Mutating a minibinder against an Oscillospiraceae alpha/beta hydrolase

The target, an alpha/beta hydrolase family protein from Oscillospiraceae: MKWSIRELLNPVVTRSMLYGSDPFDTEYVLKRVDEIDVMSGKKIQAVWLGEWGKKIAHYAELRDQNEAKENRISARAYAKMVAQCWYACYMVNIQDLEQKVSIYNNLAESYRKYTELCDNKIEYVEIDTAFGKLPAYIHYPDDGSKESYPIAITYSGIGSCKEELDMLAMPLNERGVAVITPDMPGTGGAVIWNNVKCGGDELEAAFDGIYKFIDSRSELDSTRIANFGLCMGGGYAIRATAKNPAVKCCVALFPLMICYCKLDSVPIWMKKGKWTSYQTNDDYMETMNVLSEGTLSSDFFLVHSDYDNWMTHEANDILYSKATGYKERLEVTERPAYVSEETIMHAMPVGEQFHWVKHITADFIAQRLTGETK

The starting design, a 64-residue minibinder: MTFQEEAIAYLKKNPGHVEDWLDWFTSQEVATGESKDFSKRLLEEFEGEEYEKVKKIIDELVLN

Here is the predicted structure of the unmutated complex.
Amino acid sequence: MKWSIRELLNPVVTRSMLYGSDPFDTEYVLKRVDEIDVMSGKKIQAVWLGEWGKKIAHYAELRDQNEAKENRISARAYAKMVAQCWYACYMVNIQDLEQKVSIYNNLAESYRKYTELCDNKIEYVEIDTAFGKLPAYIHYPDDGSKESYPIAITYSGIGSCKEELDMLAMPLNERGVAVITPDMPGTGGAVIWNNVKCGGDELEAAFDGIYKFIDSRSELDSTRIANFGLCMGGGYAIRATAKNPAVKCCVALFPLMICYCKLDSVPIWMKKGKWTSYQTNDDYMETMNVLSEGTLSSDFFLVHSDYDNWMTHEANDILYSKATGYKERLEVTERPAYVSEETIMHAMPVGEQFHWVKHITADFIAQRLTGETK
Amino acid sequence: MTFQEEAIAYLKKNPGHVEDWLDWFTSQEVATGESKDFSKRLLEEFEGEEYEKVKKIIDELVLN
Repeated sequence: MKWSIRELLNPVVTRSMLYGSDPFDTEYVLKRVDEIDVMSGKKIQAVWLGEWGKKIAHYAELRDQNEAKENRISARAYAKMVAQCWYACYMVNIQDLEQKVSIYNNLAESYRKYTELCDNKIEYVEIDTAFGKLPAYIHYPDDGSKESYPIAITYSGIGSCKEELDMLAMPLNERGVAVITPDMPGTGGAVIWNNVKCGGDELEAAFDGIYKFIDSRSELDSTRIANFGLCMGGGYAIRATAKNPAVKCCVALFPLMICYCKLDSVPIWMKKGKWTSYQTNDDYMETMNVLSEGTLSSDFFLVHSDYDNWMTHEANDILYSKATGYKERLEVTERPAYVSEETIMHAMPVGEQFHWVKHITADFIAQRLTGETK
Repeated sequence: MTFQEEAIAYLKKNPGHVEDWLDWFTSQEVATGESKDFSKRLLEEFEGEEYEKVKKIIDELVLN
């Protein structure tokens, strides 16, 4: 009998590679996973984490050696690889909370080391809200010394963190846009370090806190703001934009709007409160209902699919109809080759689709915030 | 034969792995309802005392 454990890791692998895990390292780890001959989640997880741990140790040694030799470009490259290996560890939904917290702390530390080696300024901040501080980064397109930057605020999906938003920040930085990558209530350091849990009031306070923070920074131009997010973060981008009519544009990548989903369609891990640090209580579905209050007057770009079973084509039509300003949409009709036609899923920008979607959406934002494309 | 059918066959022969497997599978579920459908099919392979043990695990990990 032969079973393919790696097929059960397809969502984890896809997500980790979206955030930049090396395909050769990933294949090496998957070959070790293929050697598993027992149906044991503990064994799968031990092999996955153990093999990535070896890669982490290897790249950390190379980072340190090159930093000591003042080979800054090499040191930065290996520092990024350390963080990407920790992403791969973090993307597995770890059942043990203490282990999950330990993995996140290592991810956060390794990513912060990487940011210190970058040529562009990436500043760690904590954004004040009524419910506590949101850890965040400001990614400047250069050394941060200009008098005024247009600013995009990015939002991650469920089970994510600010470190994963690096992939959205880079294309915008290349186009002269500064980017805030926050841990929203219930994610990353917001919950793990500062005990800021997710709830409707906490989310509203987070949007207010981020806008107030931008207003407090003289180099961040509050007249040139964009909101940009994916999955649940696409819903957050829409909510943040609806709240502030001064926002220039909103980009939603495969948004997840729970109020348009069948409530019974959400995955068990989402219901079981692996996101208890993510959500507050029985009002979870109500807190995810993001368009009860209006329309979008900003420029709007919606990316969605015809194969999403959670956020259906009809739900995306309703969402798109609420935009009253200039708007564009892009419907992705081709499934990734590794996803069967029978899979009931939320379509996300994974695999080859992300290669072109990230550039199209970054161009849309840059045009509206700078009047140029590059 | 699908990977899921092979997994069920394995767990029928190795019922001591059921809890560990279901804990993993529910934690990694991307396709909605996949764990419930798998558990229903899995439970059909057991009788008597083993059925009650597996049902308890399913009730706690999948259906609660």

The site combined a hydrophobic patch, including target W3, L8, L9, M39 and I44, with polar groups at target N93 and Q95 and a stretch around target W269. The binder set F3, A7 and Y10 of helix 1 and W21, W24 and F25 of helix 2 against the patch, while the loop after helix 2 reached toward that stretch. All structures and binding effects here were computed, not measured.

Each step was compared with the incumbent, the best design up to that point. Residues belong to the binder unless labelled as the target's.

Step 1. F3N/F25L was likely an improvement in predicted binding. In helix 1, F3 had rested against target W3, S4, L8 and M39, whereas asparagine only grazed target W3 and S4. In helix 2, L25 kept the contact with target L8 and added target W3. The binder shifted, bringing D23 into a salt bridge and T26 into a hydrogen bond with target K272, while Q28, E29 and T32 lost hydrogen bonds. The smaller leucine may have allowed a better seating, but neither mutation was tested separately. Both were carried forward.

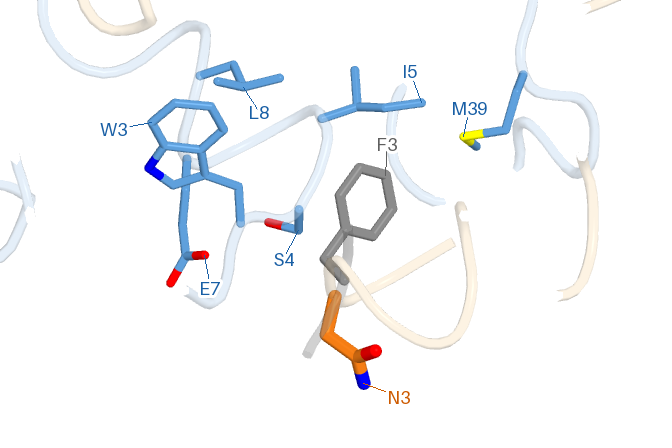
F3N with target W3, S4, L8 and M39, showing the old side chain in gray, the new one in orange and target residues in blue. These views use one predicted model apiece and draw its polar contacts as dashes; the text counts only contacts that most of the models share.

Step 2. Taken alone, the S35T variant was predicted to bind more tightly than the incumbent. In helix 3, serine had brushed target W3, and threonine made no lasting contact. Elsewhere, E29 gained target M345, while W21, W24 and S27 lost contacts with target I44, Q45 and N93, respectively. These changes did not explain the gain. S35T was kept.

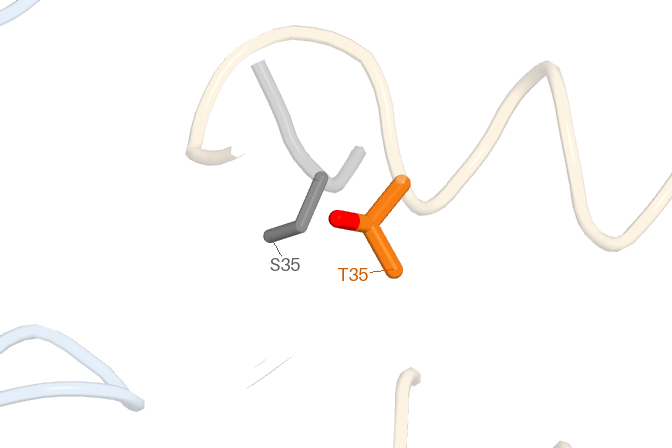
S35T, with no target residue near enough to be drawn.

Step 3. For variant F38V, computed affinity was lower than the incumbent's. Both side chains reached target W3 from helix 3, but valine probably covered its ring less well than phenylalanine. W24 gained contacts with target Q45, N93 and Q95, while S27 lost a hydrogen bond to target N93 and E29 left target M345. F38 stayed.

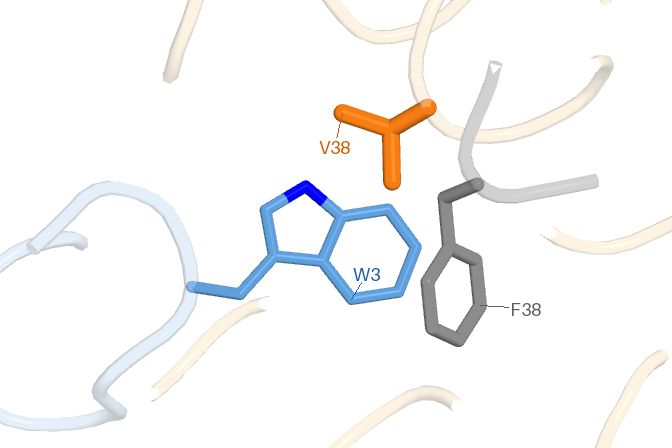
F38V beside target W3.

Step 4. W24F/R41K was likely a wash for predicted binding. In helix 2, phenylalanine preserved tryptophan's contacts with target G41 and I44 but no longer reached target L8. Position 41, in helix 3, had no stable contact as either arginine or lysine. A smaller aromatic ring thus appeared adequate at position 24, at least in this pairing. The incumbent was unchanged.

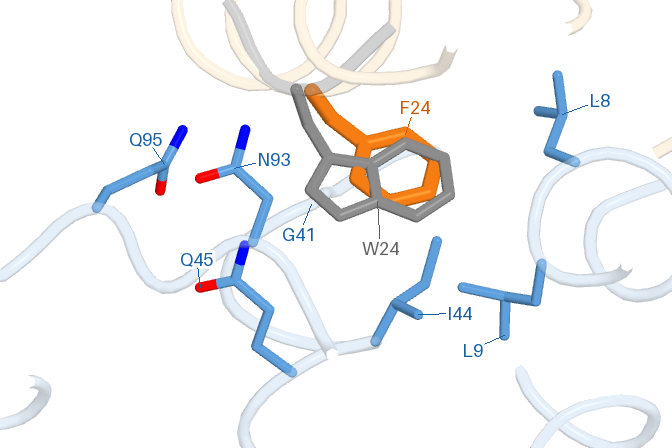
W24F among target L8, L9, G41, I44 and Q45.

Step 5. On its own, G33K was expected to tighten binding relative to the incumbent. The glycine in helix 3 had made no steady contact, whereas lysine formed a backbone-to-backbone hydrogen bond with target D264. Since that bond did not involve the charged side chain, the benefit may have come from restricting glycine's flexible backbone. Q28 also gained a backbone hydrogen bond to target W269, E29 moved from target W269 to target P11, and D23 traded its salt bridge for contact with target Q95. S27 lost a hydrogen bond to target N93. G33K joined the incumbent.

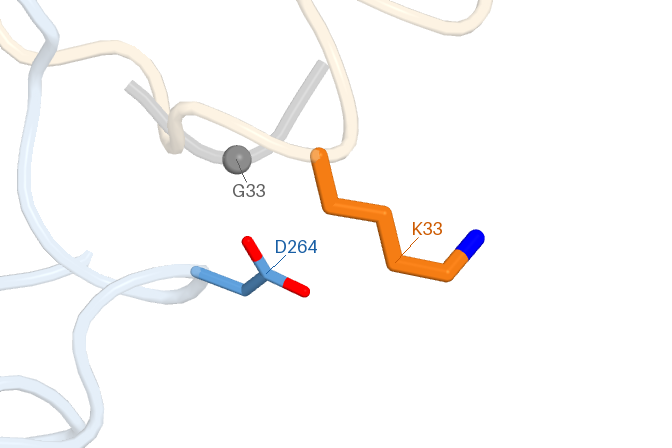
G33K near target D264, with the old binder laid onto the new pose.

Step 6. Variant T2S/N3F had higher modelled affinity than the incumbent. Position 2, in the loop before helix 1, gave up its faint contact with target W3 and S4. At position 3, asparagine had only skimmed target W3, while the restored phenylalanine lay against target W3, S4, I5 and M39. Q4 lost contact with target M1. Burial of the ring was a plausible explanation, suggesting that step 1 had succeeded despite F3N, although a contribution from T2S could not be excluded. Both mutations were kept.

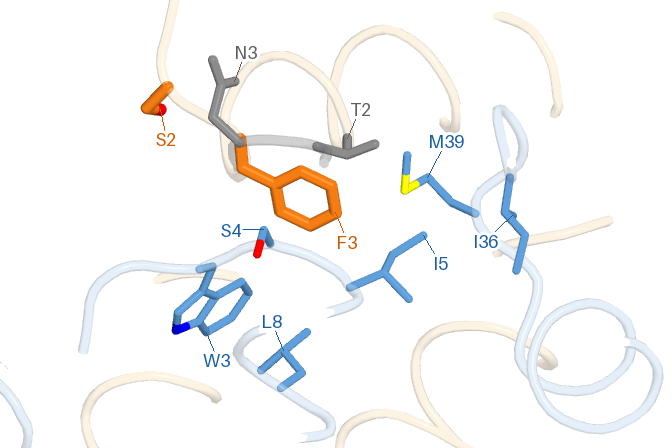
N3F and T2S with target W3, S4, I5, L8 and M39.

Step 7. W21F/Q28M was likely a setback for predicted binding. W21 in helix 2 had spanned target L8 and M39, but phenylalanine reached only the latter. In the loop, methionine retained glutamine's backbone hydrogen bond to target W269. D20 and E29 gained contacts with target G41 and W269, respectively, and S27 lost its hydrogen bond to target Q95. The smaller ring may have left the patch less covered, though either mutation could have been responsible. Neither was kept.

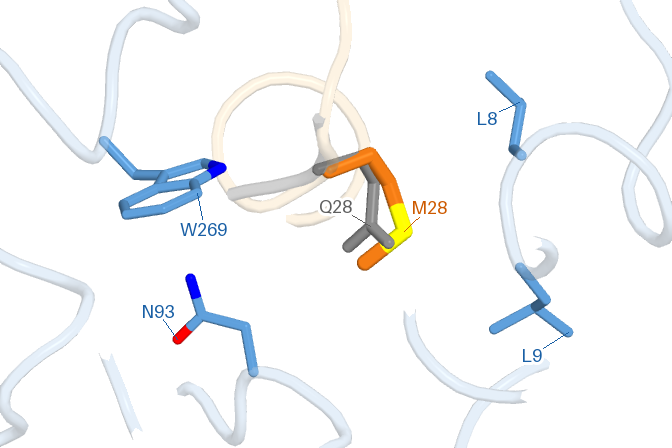
Q28M with target L8, L9, N93 and W269.

Step 8. Taken as a whole, the W21F/T26V variant was predicted to bind less tightly than the incumbent. F21 again held target M39 and lost target L8. Farther along helix 2, valine matched threonine's contact with target I268 and its backbone bond to target W269. L25 also left target L8, D23 lost its backbone bond to target Q95, and T32 gained a hydrogen bond to target K271. The repeated decline pointed toward W21F, without isolating it. The pair was dropped.

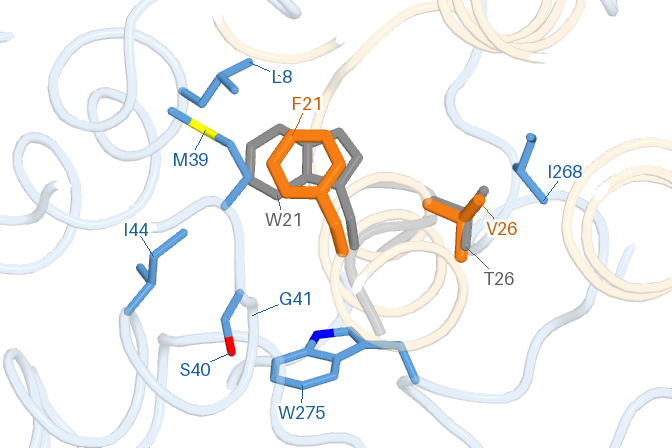
W21F and T26V with target L8, M39, I44 and I268.

Step 9. For variant V30Y, computed affinity fell far below the incumbent's. The loop valine had touched target W3. Tyrosine instead leaned on target L8 and hydrogen-bonded to the backbone of target E7 and L8, while W21 gained target I44. The added contacts did not account for so large a loss. The bulky ring may have fitted poorly, and new hydrogen bonds must also repay the cost of displacing water. V30 stayed.

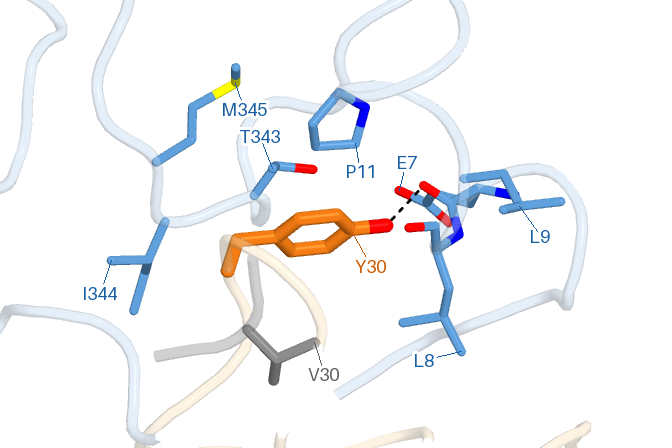
V30Y with target E7, L8, L9 and P11.

Step 10. F3I was likely a setback in modelled binding. Phenylalanine had covered target W3, S4, I5 and M39, whereas isoleucine reached only target W3. D23 lost its backbone bond to target Q95, and A31 left target I344. This single mutation suggested that hydrophobicity was not enough at position 3 and that the ring's reach mattered. F3 was retained.

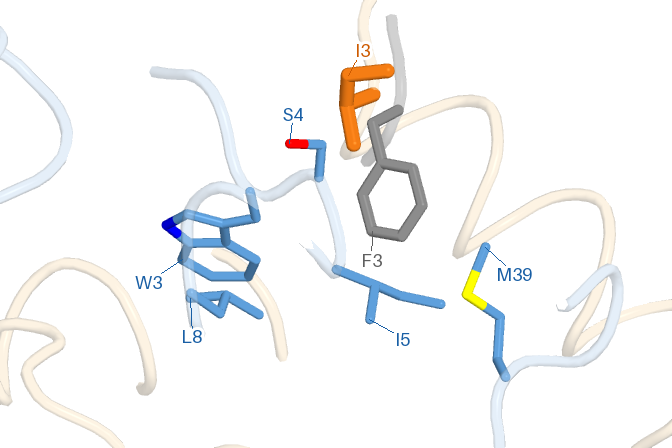
F3I with target W3, S4, I5, L8 and M39.

Step 11. Taken together, the mutations E29P/T35R were expected to leave binding much weaker than the incumbent's. In the loop, proline kept glutamate's contact with target P11 but exchanged target W310 for target W269. T35 had by now settled against target I268, whereas arginine only grazed target W3 and W269. T26 lost both its contact with target I268 and its backbone bond to target W269, and D23 lost its bond to target Q95. Proline's rigidity, arginine's bulk or both may have unseated this region. Neither mutation was carried forward.

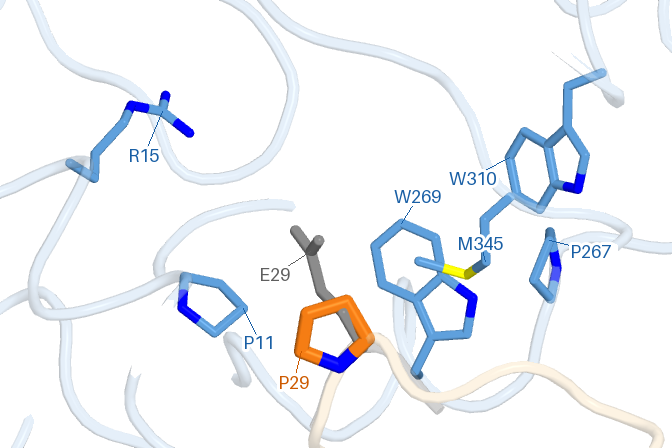
E29P with target P11, P267, W269 and W310.

Step 12. Variant Q4K had a predicted affinity similar to the incumbent's. Glutamine and lysine both lay against target W3 from helix 1, perhaps through the methylene groups they share. S27 exchanged its hydrogen bonds to target N93 and Q95 for contact with target I94, with no clear net effect. Q4 stayed.

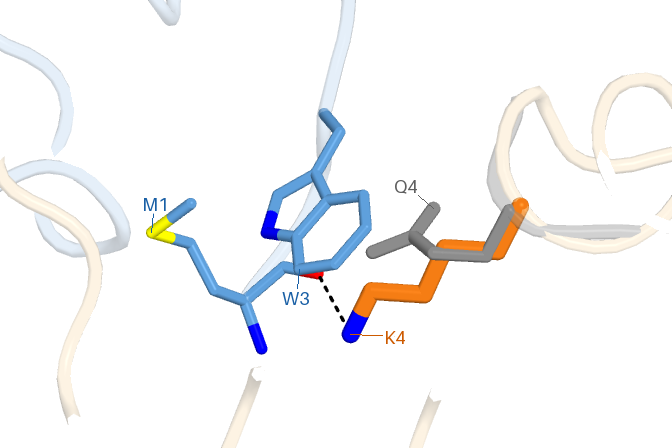
Q4K beside target M1 and W3.

Step 13. D23S was likely a wash in computed binding. In helix 2, serine lost aspartate's packing against target Q95 but kept the backbone hydrogen bond to it, which needs no particular side chain. S27 also lost its hydrogen bond to target Q95, again at no evident cost. The incumbent stood.

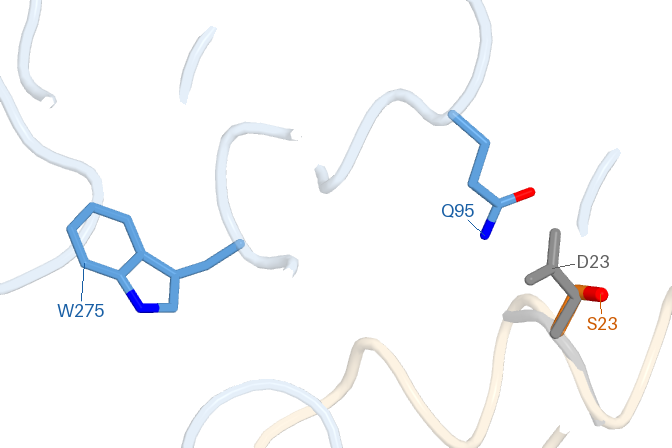
D23S with target Q95 and W275.

Step 14. As a pair, F3E/E34K was predicted to loosen binding relative to the incumbent. Glutamate gave up phenylalanine's contacts with target W3, S4, I5 and M39, touching target K2 and approaching the like charge of target E7. In helix 3, position 34 left target M1 and I344 for contact with target W3 and a salt bridge to target E342. Y10 and H17 gained contacts, while S27, E29 and A31 lost some. Lost burial and charge repulsion at position 3 were plausible causes, but the separate effect of E34K remained unknown. Both mutations were dropped.

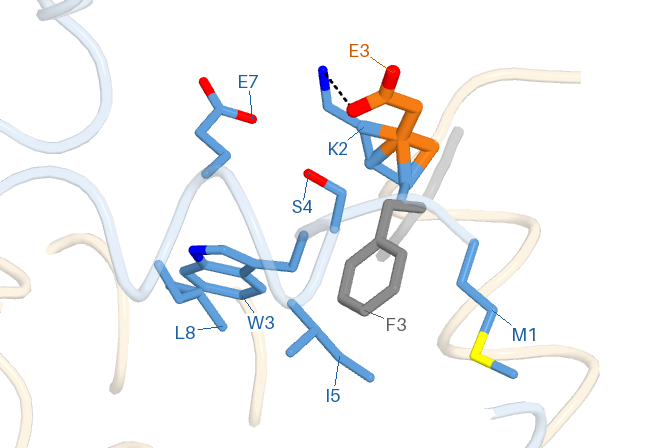
F3E with target K2, W3, S4, I5 and E7.

The best design overall came from step 6. It carried T2S/F25L/G33K/S35T and was predicted to bind far better than the start, with a confidently modelled interface.

Its sequence: MSFQEEAIAYLKKNPGHVEDWLDWLTSQEVATKETKDFSKRLLEEFEGEEYEKVKKIIDELVLN

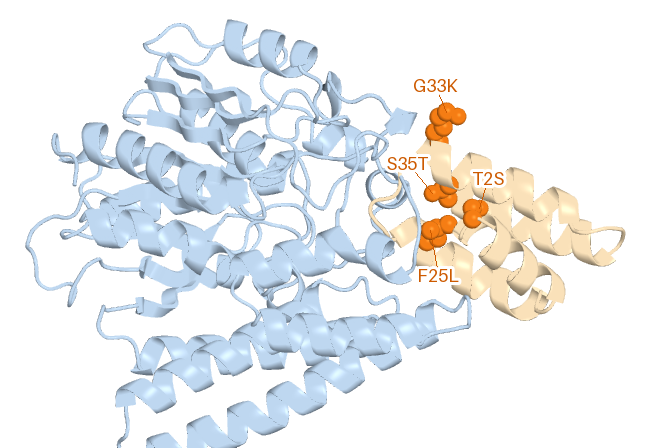
The final complex, with the target in pale blue, the binder in pale orange and side chains that differ from the start as orange spheres.

The predictions favored broad hydrophobic coverage of target W3, L8 and M39: phenylalanine at binder positions 3 and 38, probably tryptophan at 21 and leucine at 25, an aromatic ring at 24 and a compact valine at 30. Beside this patch, D20 hydrogen-bonded to target S40, G41 and K42, though it was never varied. The backbones of T26, Q28, T32 and K33 held the target stretch from D264 to W269, with lysine favored over glycine at binder position 33 and threonine over serine at 35. Positions 4 and 23 each tolerated another polar residue. The predictions argued against smaller side chains at 3 and 38 in this design, against tyrosine at 30 and, from paired mutations only, against an acid at 3, phenylalanine at 21, or proline at 29 combined with arginine at 35.